# Fitting a nanobody to a GNAT acetyltransferase

Burying a charged group costs it the water around it, whereas a greasy group benefits from being covered. This site, on a GNAT family acetyltransferase from Tenacibaculum, mixes glutamates with aromatic and aliphatic side chains, so a binder must accommodate both.

The target sequence: MGTTIKELTDSKKYFNILSEEWKELITPVWQQHASSSNIYGLFLNNELIGGGILFSKMPPFATQFEKDNATLFEKGYLYLGYVWVRENHRNKGYASNFLTLLKNEHPNQKYWLTIEEENLRYFYEQNGFTVYAESENEYPKEWILTYNG

The starting nanobody: QVQLQESGGGLVQAGGSLTLSCAVSGLTSRRYVVGWFRQAPGKEREFVAAIITEYDFAYYTDSVKGRFTISRDNAKNTVFLQMNSLKPEDTAVYYCAARRFYPRNNLPGYETFDYWGQGTQVTVSS

Here is the predicted structure of the unmutated complex.
Amino acid sequence: MGTTIKELTDSKKYFNILSEEWKELITPVWQQHASSSNIYGLFLNNELIGGGILFSKMPPFATQFEKDNATLFEKGYLYLGYVWVRENHRNKGYASNFLTLLKNEHPNQKYWLTIEEENLRYFYEQNGFTVYAESENEYPKEWILTYNG
Amino acid sequence: QVQLQESGGGLVQAGGSLTLSCAVSGLTSRRYVVGWFRQAPGKEREFVAAIITEYDFAYYTDSVKGRFTISRDNAKNTVFLQMNSLKPEDTAVYYCAARRFYPRNNLPGYETFDYWGQGTQVTVSS
């Protein structure tokens, strides 16, 4: 209630709310990815408070584990990355709200994503994702999770 | 078991230069962010610069861009902060810090730094 999503064509508007690390990493390479990607902003009372990026091709800085699973794109999955909530709005359920609104906007769309922190499994599983693959490396471990629509 | 030890702080005149070092041990992966933060008296600790070890990718807060350079010596597991054109407002305790690099962090809260050094004082006199 009070939250909506909108596709953002001004990528700088979204990048400016990200962490300094993510902003600095994605900004110089975005031109190479823009035509295959859609940014969705999460709005609370017309204020941009979070969002995510849907990629139809490998996101920037993909790991080998991710590249080895790129056939998911051919199976109709979009990569969901850069899921973010501004620091002053965290721990209030807005990340789950974003996922719910995204699912409502695209009711048959499948998604995949990668996490490197096991605690995020619980969050994404509560939002309908399931573990698709785990990397075999002992450290750092990666999990690919899928949402099958 | 990541451990960080800063060195190289001291007193320097405005316009001068200083190099800080951070000896890093216990990193078993190339997937870390090692960074510098500073805290001036009466102010909150602020980010200065960081390097992503896997890519040797450096980034900086706006107030130090063009004056400070962060770099790494792979052979010695040492991260350096070269500070040029120093100003009195750069006076602070400088802390080295590390965290895991999360290129796929799809939920905020995992970008905080987990490992911290003891700090080294930098004083820039006018």

All structures and outcomes here are computed, and none is confirmed by experiment. Each step is compared with the baseline, the best design so far. Swaps are always in the binder, whose antigen-binding loops are called CDRs, and numbering runs sequentially along each chain rather than by an antibody scheme.

## Step 1: arginine 104 to histidine

Q: Does this CDR3 swap make a better binder than the starting design?

A: Yes, it is predicted to, and it becomes the baseline. The starting design has no reliable placement on the target. With His104 it docks, the ring resting against the target's Pro59, Ala62, Glu66 and Tyr79 and hydrogen bonding to Glu66 and the Pro60 backbone. A compact polar ring probably fits here better than a long, flexible arginine.

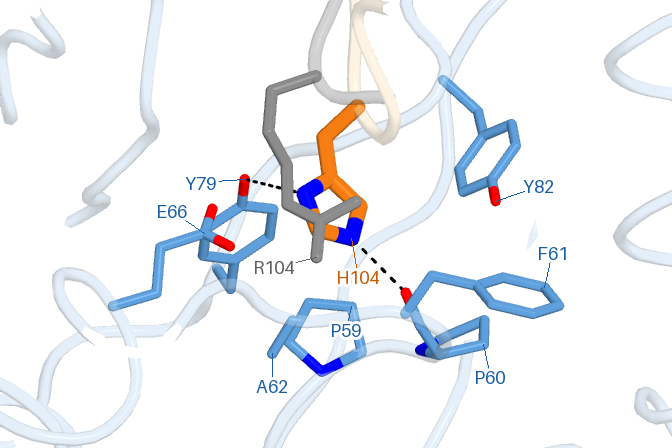
Arginine 104 to histidine near the target's Pro60, Glu66 and Tyr79, with the old side chain gray, the new one orange and target residues blue. Throughout, dashed lines are the polar contacts of just the one model drawn; the discussion ignores those that don't recur across predictions.

## Step 2: arginine 31 to isoleucine

Q: What does this CDR1 swap do to the interaction?

A: It loosens the predicted interaction and is dropped. Arg31 forms salt bridges with the target's Glu116 and Glu142 and touches Pro140. Isoleucine cannot pair with those acids, which may be why the docking becomes uncertain.

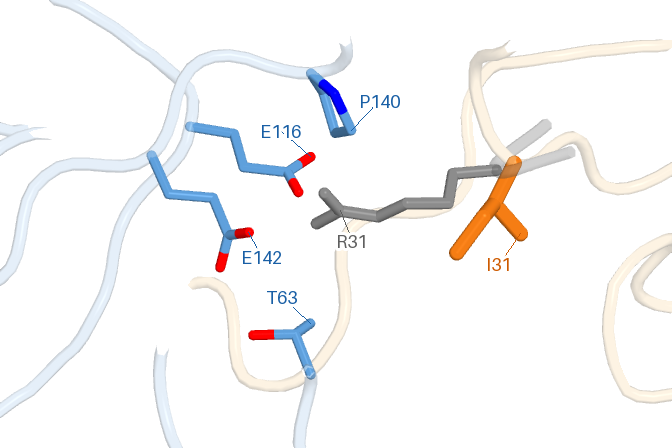
Arginine 31 to isoleucine, with the target's Glu116, Pro140 and Glu142.

## Step 3: asparagine 106 to tyrosine

Q: How does this CDR3 swap affect binding strength?

A: Predicted strength increases, and Tyr106 is kept. Asn106 hydrogen bonds to the target backbone at Leu80, Tyr82 and Val83. Tyrosine instead lies against the target's Trp22 and Trp84 and hydrogen bonds to Ser19 and Glu21. Binder residues 102 to 104 gain backbone bonds to the target's Trp22 and Tyr82, while some CDR1 and CDR2 contacts lapse. The aromatic contact and the resettled loop may both contribute.

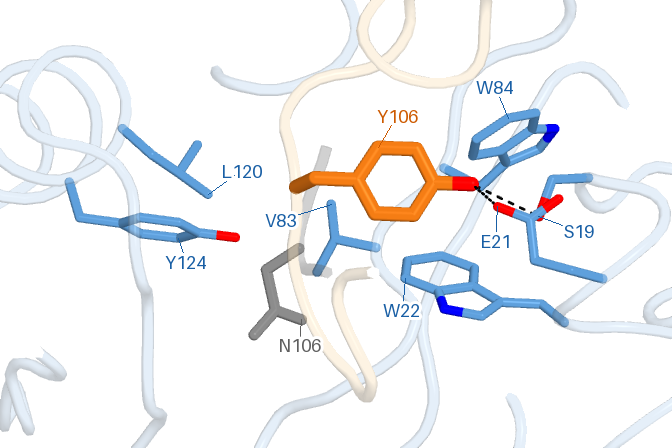
Asparagine 106 to tyrosine, with the target's Ser19, Glu21, Trp22 and Trp84.

## Step 4: phenylalanine 101 to proline

Q: Is this CDR3 variant a better binder than the baseline?

A: No, it is predicted to be far poorer, and Phe101 stays. Its ring covers the target's Glu21 and Leu25, and with proline no dependable complex emerges. Proline removes that cover and restricts the backbone, and either could be responsible.

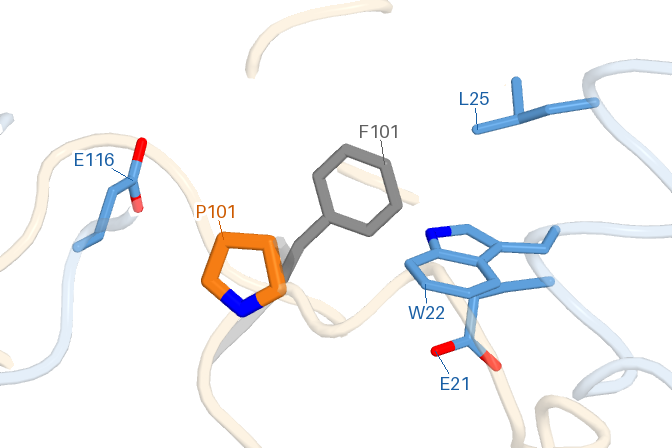
Phenylalanine 101 to proline, laid onto the earlier design's pose near the target's Glu21 and Leu25.

## Step 5: leucine 107 to phenylalanine

Q: What happens to the interaction with this CDR3 swap?

A: Nothing notable; the predicted interaction holds, and Leu107 stays. Leucine touches the target's Leu120, and phenylalanine reaches Phe123 as well. Either greasy side chain seems adequate.

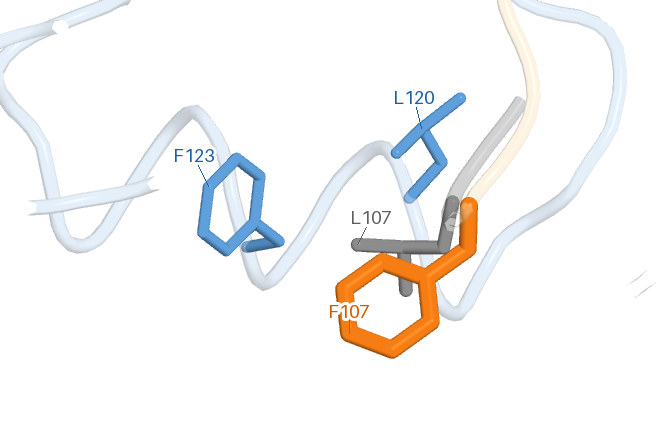
Leucine 107 to phenylalanine, with the target's Leu120 and Phe123.

## Step 6: proline 108 to leucine

Q: What is this CDR3 swap's impact on binding strength?

A: Predicted strength is essentially unaffected, so Pro108 remains. Proline leans on the target's Arg90, whereas leucine finds no lasting partner. Elsewhere the binder gains contacts with the target's Glu21, Trp22 and Leu25 and loses others with Ser19 and Glu117, perhaps an even trade.

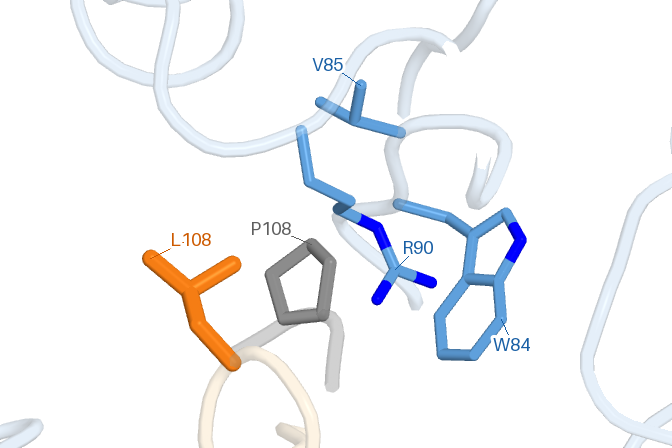
Proline 108 to leucine, with the target's Trp84, Val85 and Arg90.

## Step 7: histidine 104 to valine

Q: Does this CDR3 variant bind better than the baseline?

A: No, its predicted binding is much poorer, and His104 is retained. Histidine nestles among the target's Pro59, Tyr79 and Tyr82, hydrogen bonding to Glu66, Tyr79 and the Pro60 backbone. Valine's side chain cannot make such bonds, and the docking turns unreliable. Since arginine also fares badly, shape and polarity probably both matter.

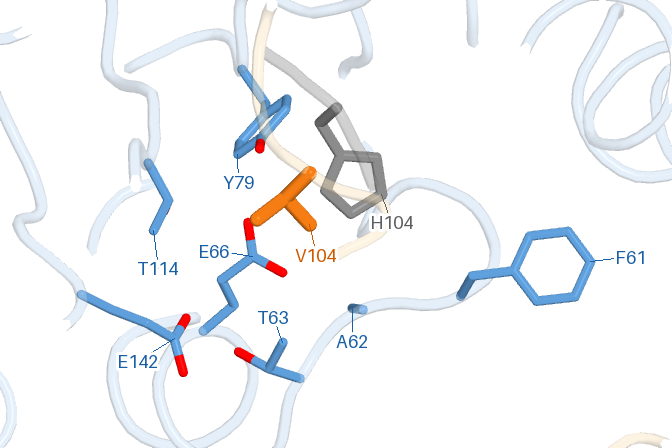
Histidine 104 to valine, with the target's Ala62, Glu66 and Tyr79.

## Step 8: tyrosine 102 to arginine and proline 108 to tyrosine

Q: What do these CDR3 swaps do to the interaction?

A: Together they loosen it in the prediction, and neither is kept. Tyr102 lies along the target's Glu116 and Glu117, hydrogen bonding to Glu117 and, through its backbone, to Trp22. Arg102 offers only a salt bridge to Glu117, while the binder's Arg100 loses its own bridge to that acid. Tyr108 keeps proline's contact with the target's Arg90 and adds Val85. The arginines may compete, but neither swap can be blamed alone.

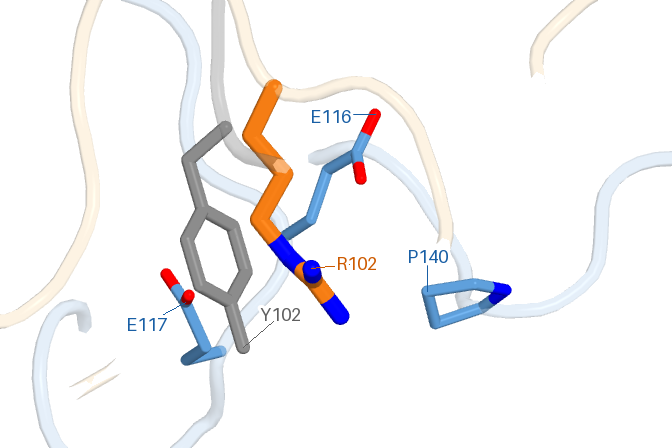
Tyrosine 102 to arginine, with the target's Glu116, Glu117 and Pro140.

## Step 9: valine 33 to isoleucine

Q: How does binding strength respond to this CDR1 swap?

A: It is computed to increase, and Ile33 joins the baseline. Valine makes no consistent contact, but isoleucine, one carbon larger, reaches the target's Glu21. It plausibly fills a small gap beside the glutamate, whose side chain has a nonpolar stem.

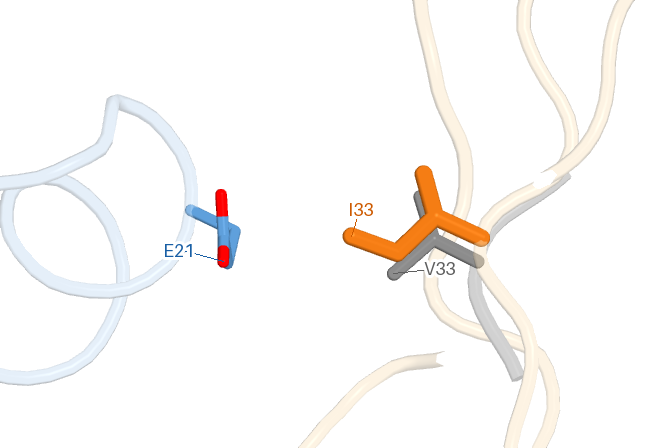
Valine 33 to isoleucine, with the target's Glu21.

## Step 10: tyrosine 59 to glutamine

Q: Is this CDR2 variant the better binder?

A: No, it is predicted to be much poorer, so Tyr59 stays. Tyrosine spreads across the target's Glu20, Glu21 and Glu24. Glutamine still touches Glu24 and hydrogen bonds to the Glu20 backbone, but leaves Glu21. The broad ring appears to be worth more than the new bonds here and in CDR3.

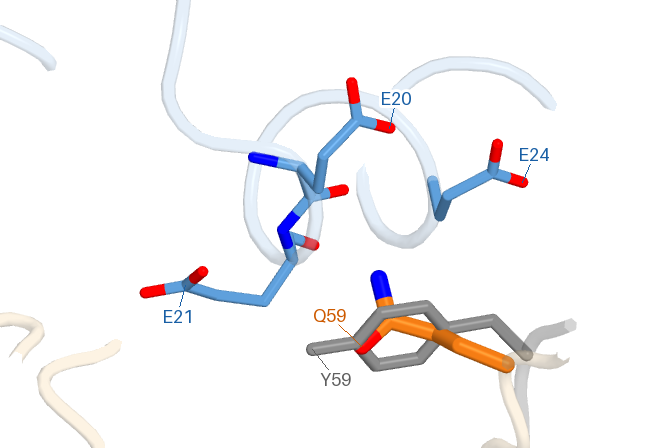
Tyrosine 59 to glutamine, with the target's Glu20, Glu21 and Glu24.

## Step 11: serine 29 to phenylalanine

Q: What does this CDR1 swap do to the interaction?

A: It loosens the modelled interaction sharply and is discarded. Ser29 touches the target's Tyr139, while phenylalanine has no steady partner. Salt bridges from the binder's Arg31 to the target's Glu142 and from Arg100 to Glu117 also disappear, suggesting that the bulky ring shifts how the loops sit.

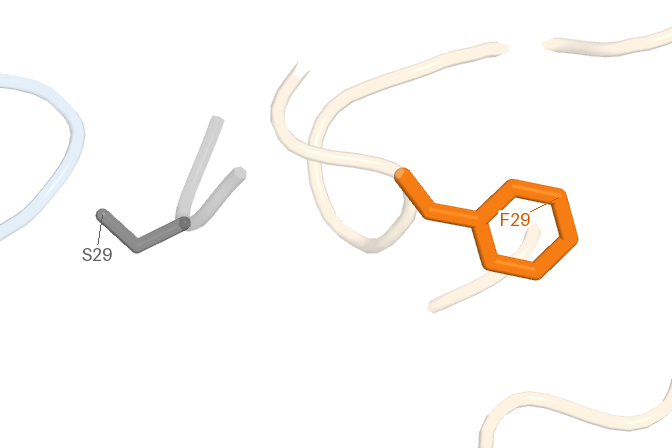
Serine 29 to phenylalanine, with the old binder laid onto the new pose and no target residue close enough to draw.

## Step 12: phenylalanine 57 to valine

Q: How does this CDR2 swap affect binding strength?

A: Predicted strength rises, and Val57 is carried forward. Both side chains touch the target's Glu24 and Leu25, so those contacts do not explain the gain. The smaller one may let the binder settle closer: its Ile52 now meets the target's Glu21, Phe101 meets Trp22, and the Pro103 backbone bonds to Tyr82.

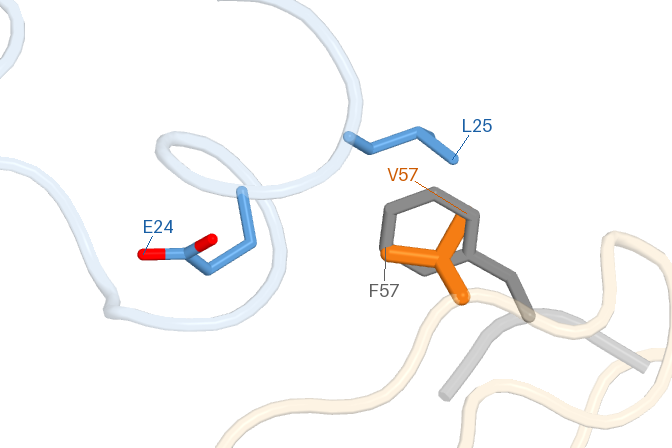
Phenylalanine 57 to valine, with the target's Glu24 and Leu25.

## Step 13: tyrosine 106 to phenylalanine

Q: Does this CDR3 variant outperform the baseline?

A: No, they are predicted to be on par, and Tyr106 stays. Removing the hydroxyl ends the hydrogen bonds to the target's Ser19 and Glu21, and the binder's Asn105 loses bonds too, but the ring still meets the target's Trp22 and Trp84. The ring therefore looks like the useful part.

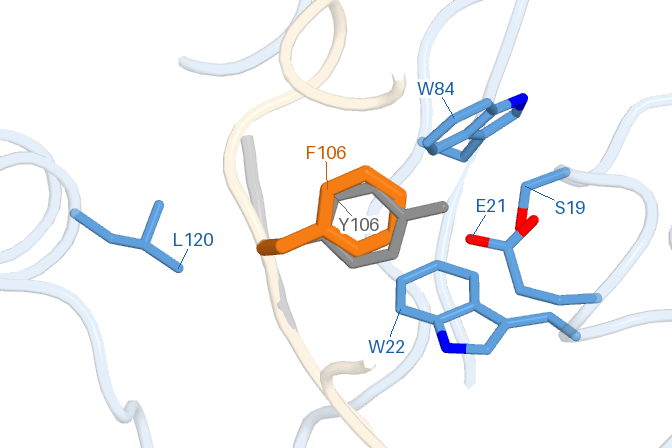
Tyrosine 106 to phenylalanine, with the target's Ser19, Glu21, Trp22 and Trp84.

## Step 14: tyrosine 110 to phenylalanine

Q: What becomes of the interaction after this CDR3 swap?

A: It holds in the prediction, and the baseline keeps Tyr110. Either ring rests against the target's Glu117, so the hydroxyl seems dispensable.

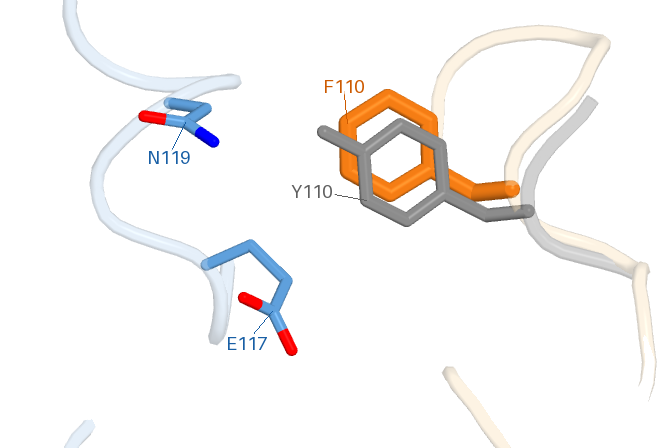
Tyrosine 110 to phenylalanine, with the target's Glu117 and Asn119.

## Step 15: arginine 99 to tyrosine and proline 103 to serine

Q: What is the impact of these CDR3 swaps on binding strength?

A: Predicted strength falls steeply, and both are dropped. In the baseline, Arg99 forms a salt bridge with the target's Glu21, and the Pro103 backbone hydrogen bonds to Trp22 and Tyr82. The variant has no trustworthy placement. Lost charge, a floppier loop or both could explain this.

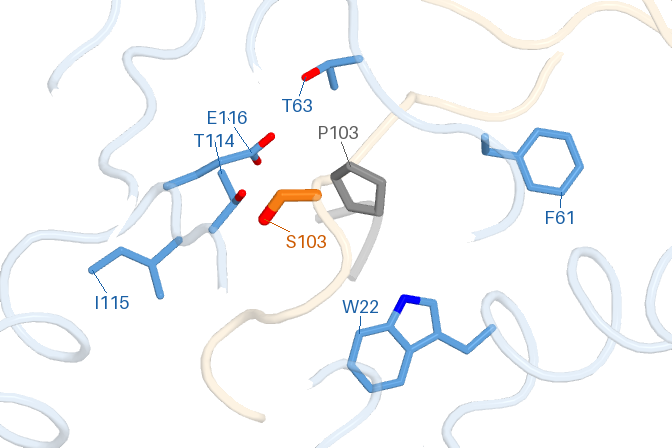
Proline 103 to serine, with the target's Trp22, Phe61 and Glu116.

## Step 16: threonine 28 to proline and glutamate 111 to aspartate

Q: Do these swaps, in CDR1 and CDR3 respectively, make a better binder?

A: Yes, the prediction improves, and both are kept. Thr28 only grazes the target's Tyr139, whereas Pro28 sits against it, and the binder's Arg31 gains contact with the target's Glu116. Glu111 has a salt bridge to the target's Arg90, which Asp111 gives up while lying near the like-charged Glu87. The CDR1 contacts look more favorable, but the swaps are not tested separately.

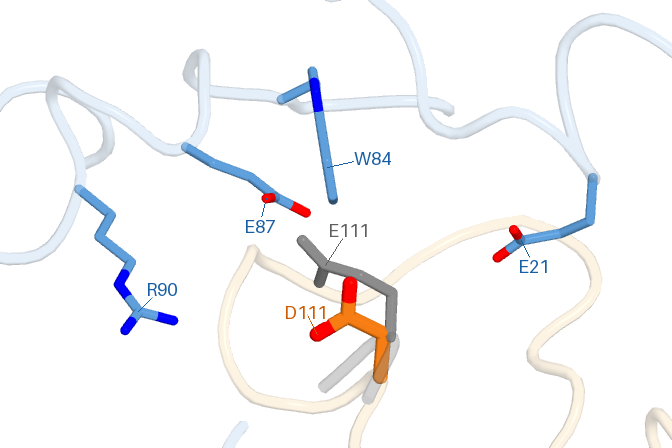
Glutamate 111 to aspartate, with the target's Glu87 and Arg90.

## The resulting design

The best design carries Pro28, Ile33, Val57, His104, Tyr106 and Asp111. It is predicted to bind far better than the start, with a confidently modelled interface.

Its sequence: QVQLQESGGGLVQAGGSLTLSCAVSGLPSRRYIVGWFRQAPGKEREFVAAIITEYDVAYYTDSVKGRFTISRDNAKNTVFLQMNSLKPEDTAVYYCAARRFYPHNYLPGYDTFDYWGQGTQVTVSS

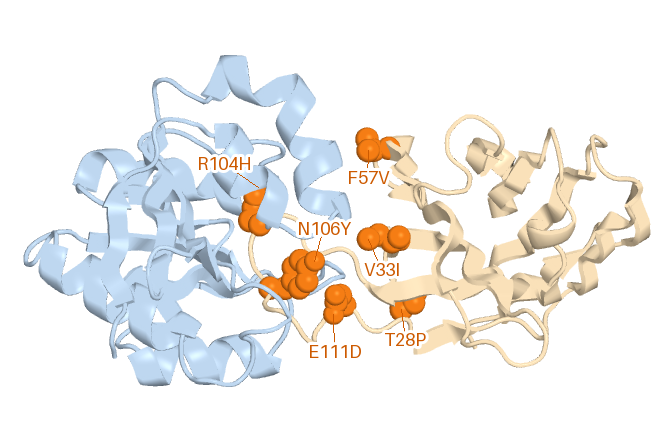
The whole final complex, target pale blue and binder pale orange, with side chains that differ from the start as orange spheres.

## What this target wants

The predictions favor a binder centered on CDR3. Histidine at 104 bonds to the target's Glu66 and Tyr79, and an aromatic ring at 106, with or without a hydroxyl, meets Trp22 and Trp84. Leucine or phenylalanine serves at binder position 107, and tyrosine or phenylalanine at 110.

Over the target helix bearing Glu21, Glu24 and Leu25, they favor rings at binder positions 59 and 101, isoleucine at 33 and a compact valine at 57. Arg31 answers the target's Glu116 and Glu142. The binder's Arg99, Tyr102 and Pro103 also look worth keeping, though they are changed only in paired swaps.

The predictions argue against bulk at binder position 29, proline at 101, arginine or valine at 104, removing the charge at 31, and trading the ring at 59 for glutamine. Even on this acidic surface, they favor close-fitting rings and nonpolar side chains alongside well-placed positive charges.